# Substitutions in a minibinder against the flagellar chaperone FliS

The starting design is a helical minibinder of 84 residues that rests two of its helices against FliS, a flagellar secretion chaperone from Betaproteobacteria. All structures and binding changes described here are computed predictions, not experimental observations.

Target sequence: MFSPQLSTRPGRPNPFANAYRQIGHQTAVATATPHRLIEMLFEGLMDALAQARGAIRAGQVEAKGRALGRAARIVDEGLRAALDLRGGGALAADLHALYGYLSMRLTSANLHSDEQAIEECQRLLAPLKDAWHEIGPKVDGHAR

Starting design: SKELLDAINGYINFFEYVAEFAIELFDEEDKNRILRKVVGYLEQAAKDTEEKAEKSKDEKERKALLKLAKKARRLAEEFRGKIN

The two are predicted to dock like this:
Amino acid sequence: MFSPQLSTRPGRPNPFANAYRQIGHQTAVATATPHRLIEMLFEGLMDALAQARGAIRAGQVEAKGRALGRAARIVDEGLRAALDLRGGGALAADLHALYGYLSMRLTSANLHSDEQAIEECQRLLAPLKDAWHEIGPKVDGHAR
Amino acid sequence: SKELLDAINGYINFFEYVAEFAIELFDEEDKNRILRKVVGYLEQAAKDTEEKAEKSKDEKERKALLKLAKKARRLAEEFRGKIN
Repeated sequence: MFSPQLSTRPGRPNPFANAYRQIGHQTAVATATPHRLIEMLFEGLMDALAQARGAIRAGQVEAKGRALGRAARIVDEGLRAALDLRGGGALAADLHALYGYLSMRLTSANLHSDEQAIEECQRLLAPLKDAWHEIGPKVDGHAR
Repeated sequence: SKELLDAINGYINFFEYVAEFAIELFDEEDKNRILRKVVGYLEQAAKDTEEKAEKSKDEKERKALLKLAKKARRLAEEFRGKIN
């Protein structure tokens, strides 16, 4: 569930190509474990949110829009796509709901330059990222 | 809203999964470290959810939020009991 498998062949598009482009780690993706791939998405997402807050404070509307657009694509095309590749299940449905809420809040933040909505997303995401990191030693090495 | 309630529930369930994963697969020292973090995250989620309930004007939503906060606190208490 948390360790999506990327199946790539020469000449075939990576199903996460847009999300990887948003975080700037395309070459590292080719060698990363499934667990590491999700960590990279969390890292890129937190960076985009920080950039969006900085842009709001600086009055930089275009930079804010680019950062929040990038954040939303990482959520929808990276984190949610990883759940879709694993199929169903109760936890997958629960995480879909959480990521859907985050996507909605990011869209609202972009429309209204709402720094509080970004802060809410950061408060939810940081514990997820930390917990995902903590279980990493057992995720890829333990098939269940 | 339904979106908020489902999001909070999914958030709580994720930490329940992480805690159970740690109990099953990690040695005692690493399990305890992970459980302490999960307990803290669940307690914070409960506090944040209680705050949202206090601000809600919809009684159905308020009751649902309080139920989710109680769930998070029960899970935190349960996992705290497994730290040794």

The binder's first helix lays Ala7, Tyr11, Phe14, Phe15, Tyr17, Val18 and Phe21 along a mostly hydrophobic surface that includes target Leu91, Leu98, Leu128, Ala131 and Ile135. Binder Phe26 joins them from the following loop. The second helix is more polar, with binder Arg33, Lys37 and Lys52 facing the target's acidic Glu134, Asp130 and Glu120.

Each variant carries one binder substitution and is compared with the current lead, initially the starting design.

## p.Val18Trp

In the prediction, p.Val18Trp seems to diminish affinity. Binder Val18 sits against target Ala131, while tryptophan also reaches Asp130 and Glu134. Despite new polar contacts elsewhere, binder Phe15 loses target Leu128 and Ala131, suggesting that the bulky indole disturbs neighbouring packing.

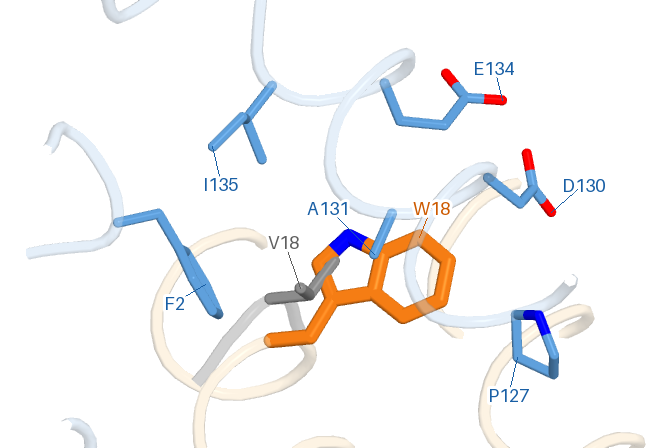
Close-up of p.Val18Trp, with the old side chain gray, the new one orange, and target residues including Asp130, Ala131 and Glu134 blue. Each close-up shows one of several predicted models, with close polar atoms joined by dashes; the text follows the consensus of the predictions, so the two can differ.

## p.Lys37Gln

Per the model, p.Lys37Gln probably impairs recognition of the target severely. From the second helix, binder Lys37 forms salt bridges with target Asp130 and Glu134. Neutral glutamine touches Glu134 but makes neither bridge, and binder Tyr41 loses its packing against target Asp130. This acidic patch appears to need a positive partner.

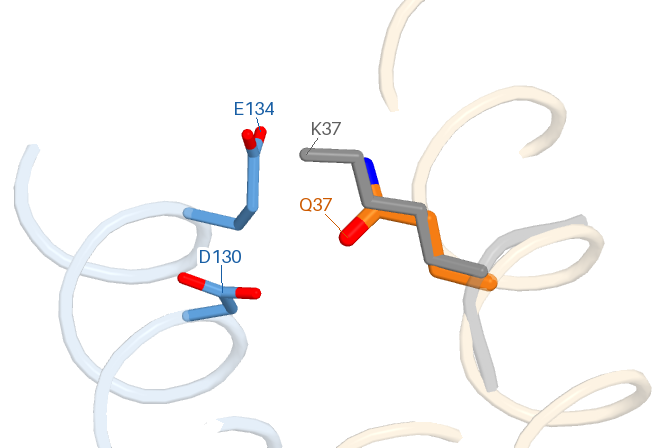
Binder p.Lys37Gln beside target Asp130 and Glu134.

## p.Tyr11Phe

In the p.Tyr11Phe variant, predicted binding is stronger than in the current lead. The ring on the first helix keeps target Leu98, Leu124 and Leu128 and adds Pro127. Removing the hydroxyl plausibly avoids burying a polar group among leucines while preserving the aromatic surface. This variant becomes the current lead.

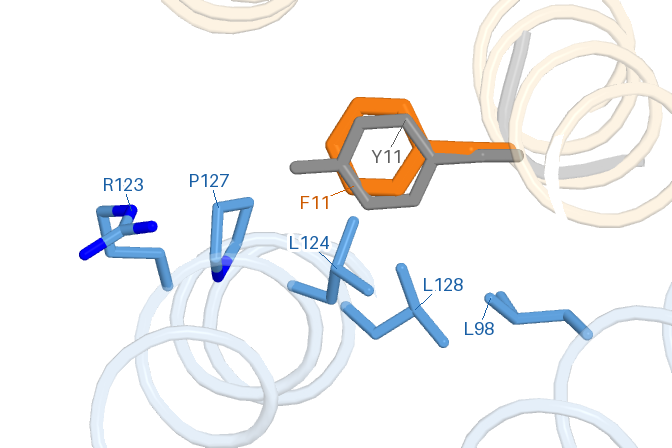
Binder p.Tyr11Phe among target Leu98, Leu124, Pro127 and Leu128.

## p.Tyr17Trp

The p.Tyr17Trp substitution seems to leave modelled affinity about the same. Binder Tyr17 leans on target Leu91, and tryptophan extends that contact to Ile135. Meanwhile, binder Phe26 loses target Pro137, so gain and loss may cancel. The current lead keeps tyrosine.

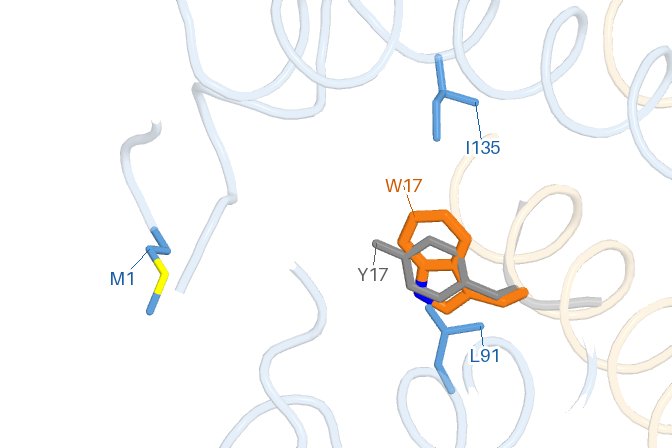
Binder p.Tyr17Trp near target Leu91 and Ile135.

## p.Lys37Arg

The model indicates that p.Lys37Arg probably impairs recognition. Arginine preserves the salt bridges to target Asp130 and Glu134 but lacks lysine's close packing against Asp130. Charge alone appears insufficient, and the broad guanidinium group may fit this pair of acids less well than a compact amine.

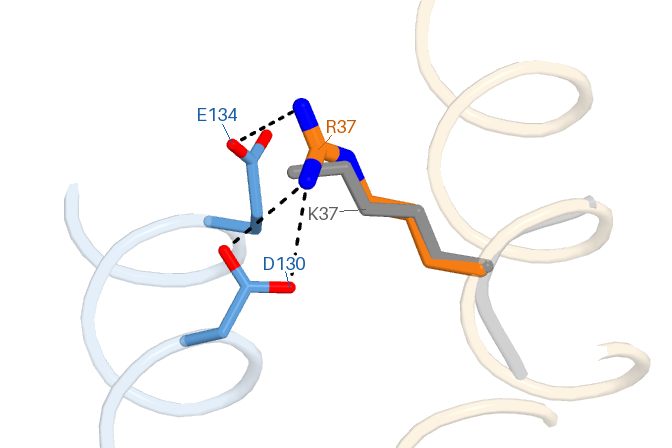
Binder p.Lys37Arg facing target Asp130 and Glu134.

## p.Arg33Lys

With p.Arg33Lys, the computed bond with the target is weaker than in the current lead. Either side chain reaches from the second helix to form a salt bridge with target Glu134, so the direct contact does not explain the difference. Binder Lys37 does lose its packing against target Asp130, which may contribute.

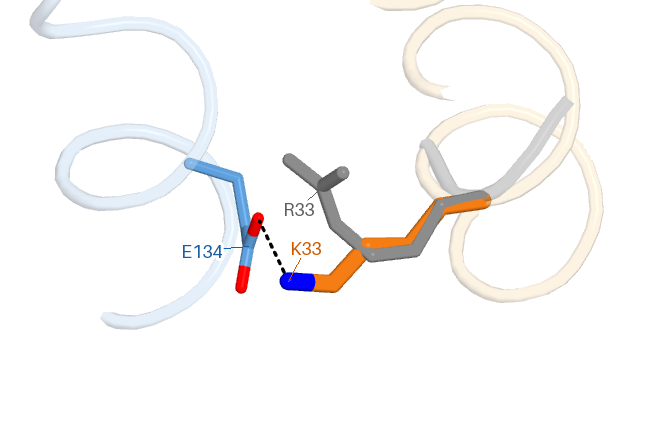
Binder p.Arg33Lys opposite target Glu134.

## p.Phe14Asp

The p.Phe14Asp substitution seems to diminish predicted affinity sharply. Binder Phe14 lies midway along the first helix, among target Leu91, Leu95, Leu128 and Ala131. The variant cannot be placed reliably on the target, so its contacts are unknown. Exchanging a large ring for a short carboxylate probably removes central packing and puts a charge in nonpolar surroundings.

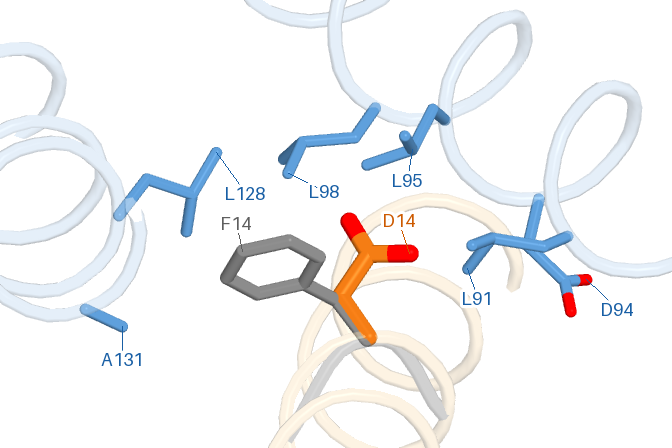
The p.Phe14Asp variant laid onto the earlier pose, with target Leu91, Leu95, Leu128 and Ala131.

## p.Phe11Glu

According to the model, p.Phe11Glu probably impairs recognition greatly. Binder Phe11 nestles against target Leu98, Leu124, Pro127 and Leu128, whereas glutamate only grazes the leucines. Binder Phe14 also trades target Ala131 for Trp132. A carboxylate is costly to remove from water, and these leucines likely offer little in return.

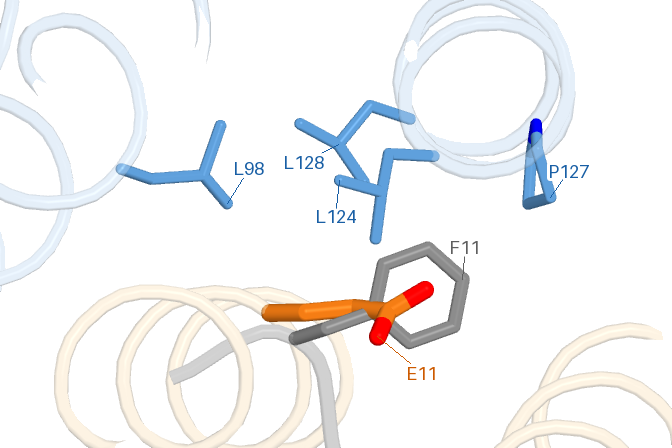
Binder p.Phe11Glu with target Leu98, Leu124, Pro127 and Leu128.

## p.Phe21His

The p.Phe21His variant is expected to bind more weakly than the current lead. Late in the first helix, binder Phe21 meets target Ile135, Lys138 and Val139. Histidine holds no consistent contact, and binder Phe26 loses target Pro137. The more polar ring seems a poor match for this largely aliphatic surface.

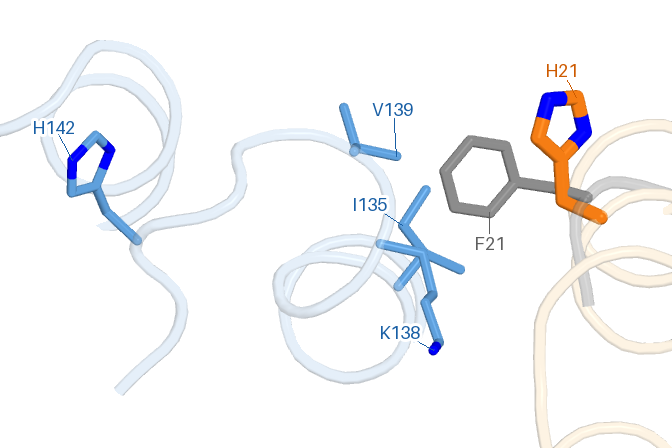
Binder p.Phe21His near target Ile135, Lys138 and Val139.

## p.Ala7Gly

Computed affinity seems to fall with p.Ala7Gly. Early in the first helix, binder Ala7 fits against target Leu98 and Tyr101, while glycine only brushes these and Ala97. Losing the methyl group probably leaves a gap, and glycine's flexibility may also make the helix less stable.

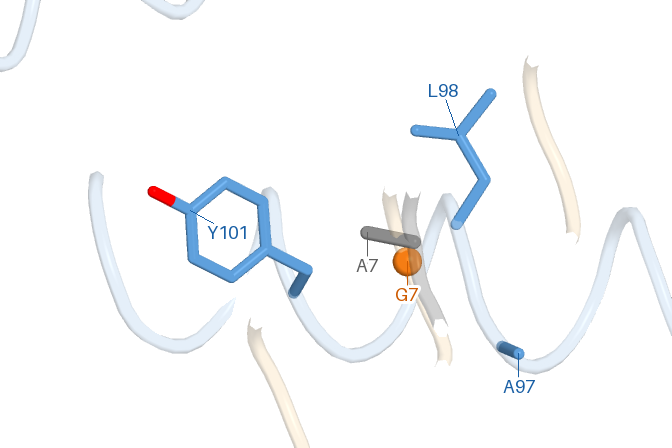
Binder p.Ala7Gly beside target Ala97, Leu98 and Tyr101.

## p.Ala7Tyr

Per the model, p.Ala7Tyr probably impairs recognition severely. Tyrosine retains alanine's contacts with target Leu98 and Tyr101 and adds Leu124, so the contacts alone do not explain the drop. One possibility is that the helix lies too close to the target here to accommodate a ring without strain.

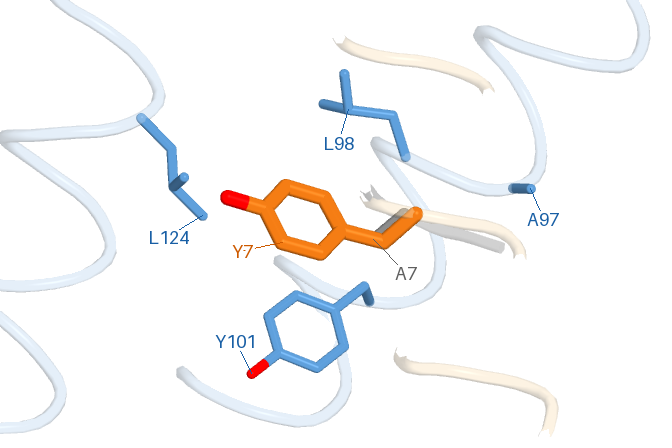
Binder p.Ala7Tyr with target Leu98, Tyr101 and Leu124.

## p.Phe26Met

In the p.Phe26Met variant, modelled binding is far weaker than in the current lead. From the loop, binder Phe26 covers target Ile135, Pro137 and Lys138. Methionine gives up Pro137, and binder Leu25 no longer rests against target Lys138. A flexible chain may be unable to brace this corner as a flat ring does.

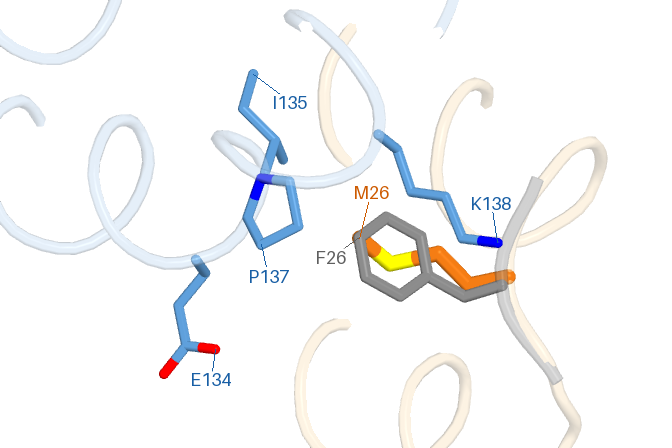
Binder p.Phe26Met against target Ile135, Pro137 and Lys138.

## p.Ile34His

The p.Ile34His substitution seems to cause a large drop in predicted affinity. On the second helix, binder Ile34 lies against target Glu134, and histidine replaces that packing with a hydrogen bond. Binder Leu25, Phe26 and Lys37 lose packing against target Lys138, Pro137 and Asp130, respectively. These losses apparently outweigh both the hydrogen bond and a new salt bridge from binder Asp48 to target Arg123.

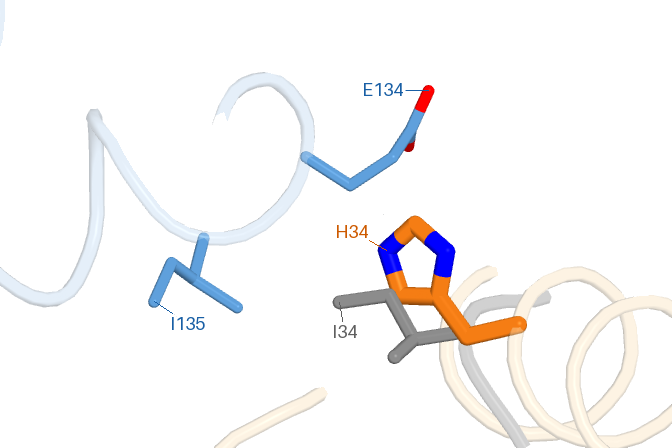
Binder p.Ile34His beside target Glu134 and Ile135.

## p.Phe21Val

The model suggests that p.Phe21Val probably enhances recognition. Valine keeps target Ile135 but gives up the ring's contacts with Lys138 and Val139, so the contacts do not account for the gain. Taken with the histidine variant, the result suggests that a compact, nonpolar side chain suits this site. Val21 joins Phe11 in the current lead.

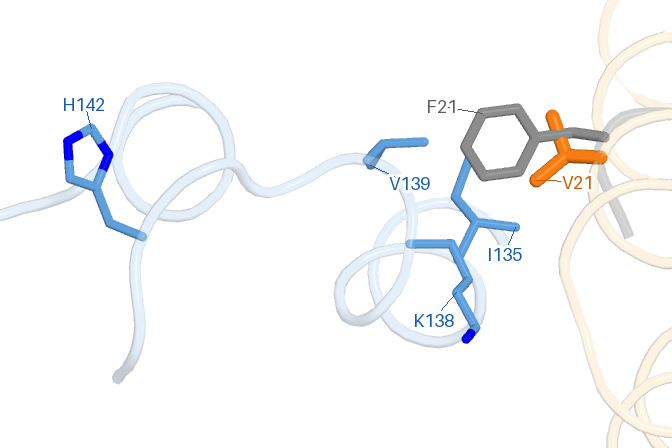
Binder p.Phe21Val near target Ile135, Lys138 and Val139.

## p.Phe11Asn

With p.Phe11Asn, the predicted bond with the target is much weaker than in the current lead. Asparagine loses target Pro127 and scarcely reaches Leu98, Leu124 and Leu128, while binder Phe15 also loses target Leu128. Since a neutral amide fares poorly just as glutamate does, missing hydrophobic bulk is the likely shared cause.

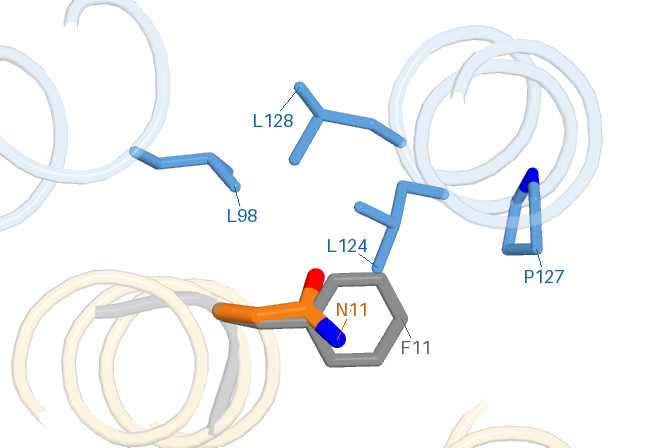
Binder p.Phe11Asn among target Leu98, Leu124, Pro127 and Leu128.

## p.Ile34Ala

Modelled affinity seems to drop steeply with p.Ile34Ala. Binder Ile34 presses against target Glu134, which alanine hardly reaches, and other contacts are unchanged. Together with the histidine variant, this suggests that nonpolar bulk matters here, perhaps to support the target glutamate beside its salt-bridge partners.

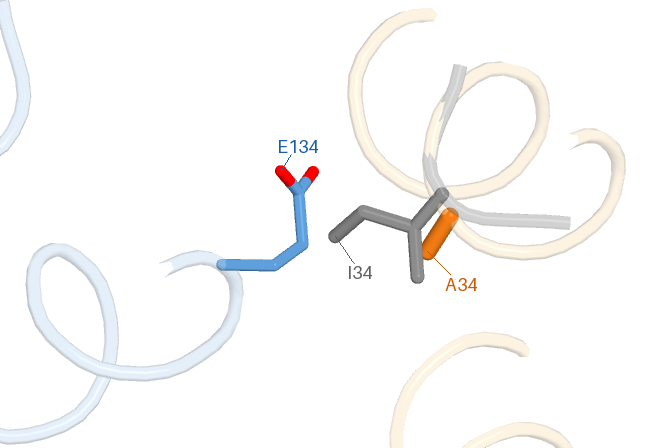
Binder p.Ile34Ala opposite target Glu134.

## p.Gly10Arg

In the model, p.Gly10Arg probably impairs recognition greatly. Binder Gly10, on the first helix, only skims target Asp94. Arginine forms a salt bridge there and also contacts target Ala97 and Leu98. However, binder Ala7 and Phe11 both lose target Leu98, and binder Leu4 loses target Tyr101. Despite some gains elsewhere, the long side chain appears to displace more valuable packing.

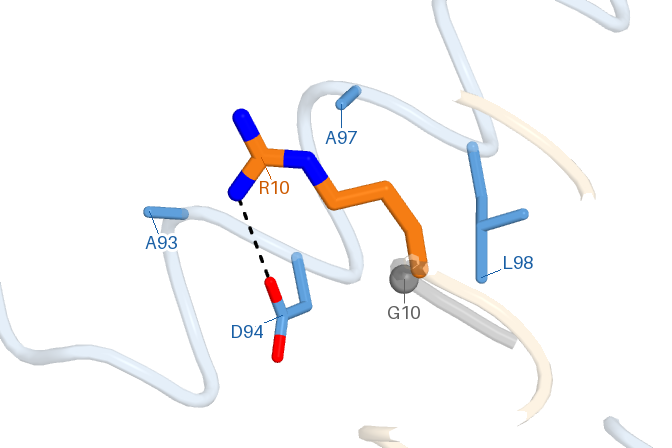
Binder p.Gly10Arg with target Asp94, Ala97 and Leu98.

## p.Tyr17Trp alongside binder Val21

In this p.Tyr17Trp variant, predicted binding is stronger than in the current lead. Where tyrosine meets only target Leu91, tryptophan also contacts Pro13, Trp132, Ile135 and Val139 and forms a hydrogen bond to the Asn14 backbone. The target's N-terminal loop engages further, with Arg12 forming a salt bridge to binder Glu20, and target Pro13 and Pro15 meeting binder Glu16 and Val21.

The same substitution makes little difference beside binder Phe21, so the smaller valine may leave room for the indole and the loop to settle together. Trp17 is carried forward.

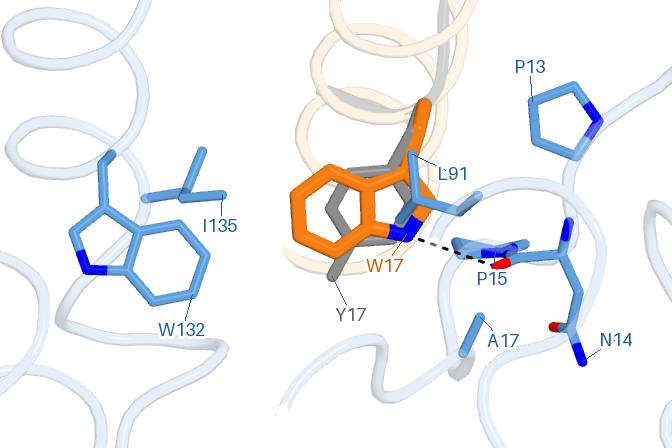
Binder p.Tyr17Trp, with the old binder laid onto the new pose, near target Pro13, Asn14, Leu91, Trp132 and Ile135.

## The design with p.Tyr11Phe, p.Tyr17Trp and p.Phe21Val

The best design of the series combines these substitutions and is predicted to bind far better than the starting design, with a confidently modelled interface.

Final design: SKELLDAINGFINFFEWVAEVAIELFDEEDKNRILRKVVGYLEQAAKDTEEKAEKSKDEKERKALLKLAKKARRLAEEFRGKIN

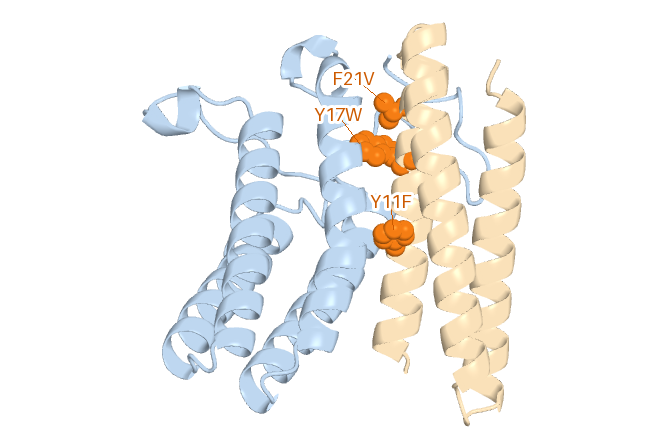
The whole final complex, with the target pale blue, the binder pale orange, and the side chains that differ from the start as orange spheres.

## What the predictions favor against FliS

The predictions favor a hydrophobic first helix with side chains sized to each site. Phenylalanines at binder positions 11 and 14 cover the target's leucine-rich surface, while Ala7, Gly10 and Val18 fare better than the bulky replacements tried. Binder Trp17, when paired with Val21, links the target's helices to its N-terminal loop.

Beyond that helix, the model prefers an aromatic ring at binder position 26, isoleucine's nonpolar bulk at 34, and Arg33 and Lys37 facing the acidic patch of target Asp130 and Glu134. Even swaps that keep the positive charge are disfavored there.

The changes to avoid are polar side chains at binder positions 11, 14 and 21, loss of charge at 37, and trimming at 7 or 34. A new salt bridge or hydrogen bond is not expected to help when it comes at the expense of established packing.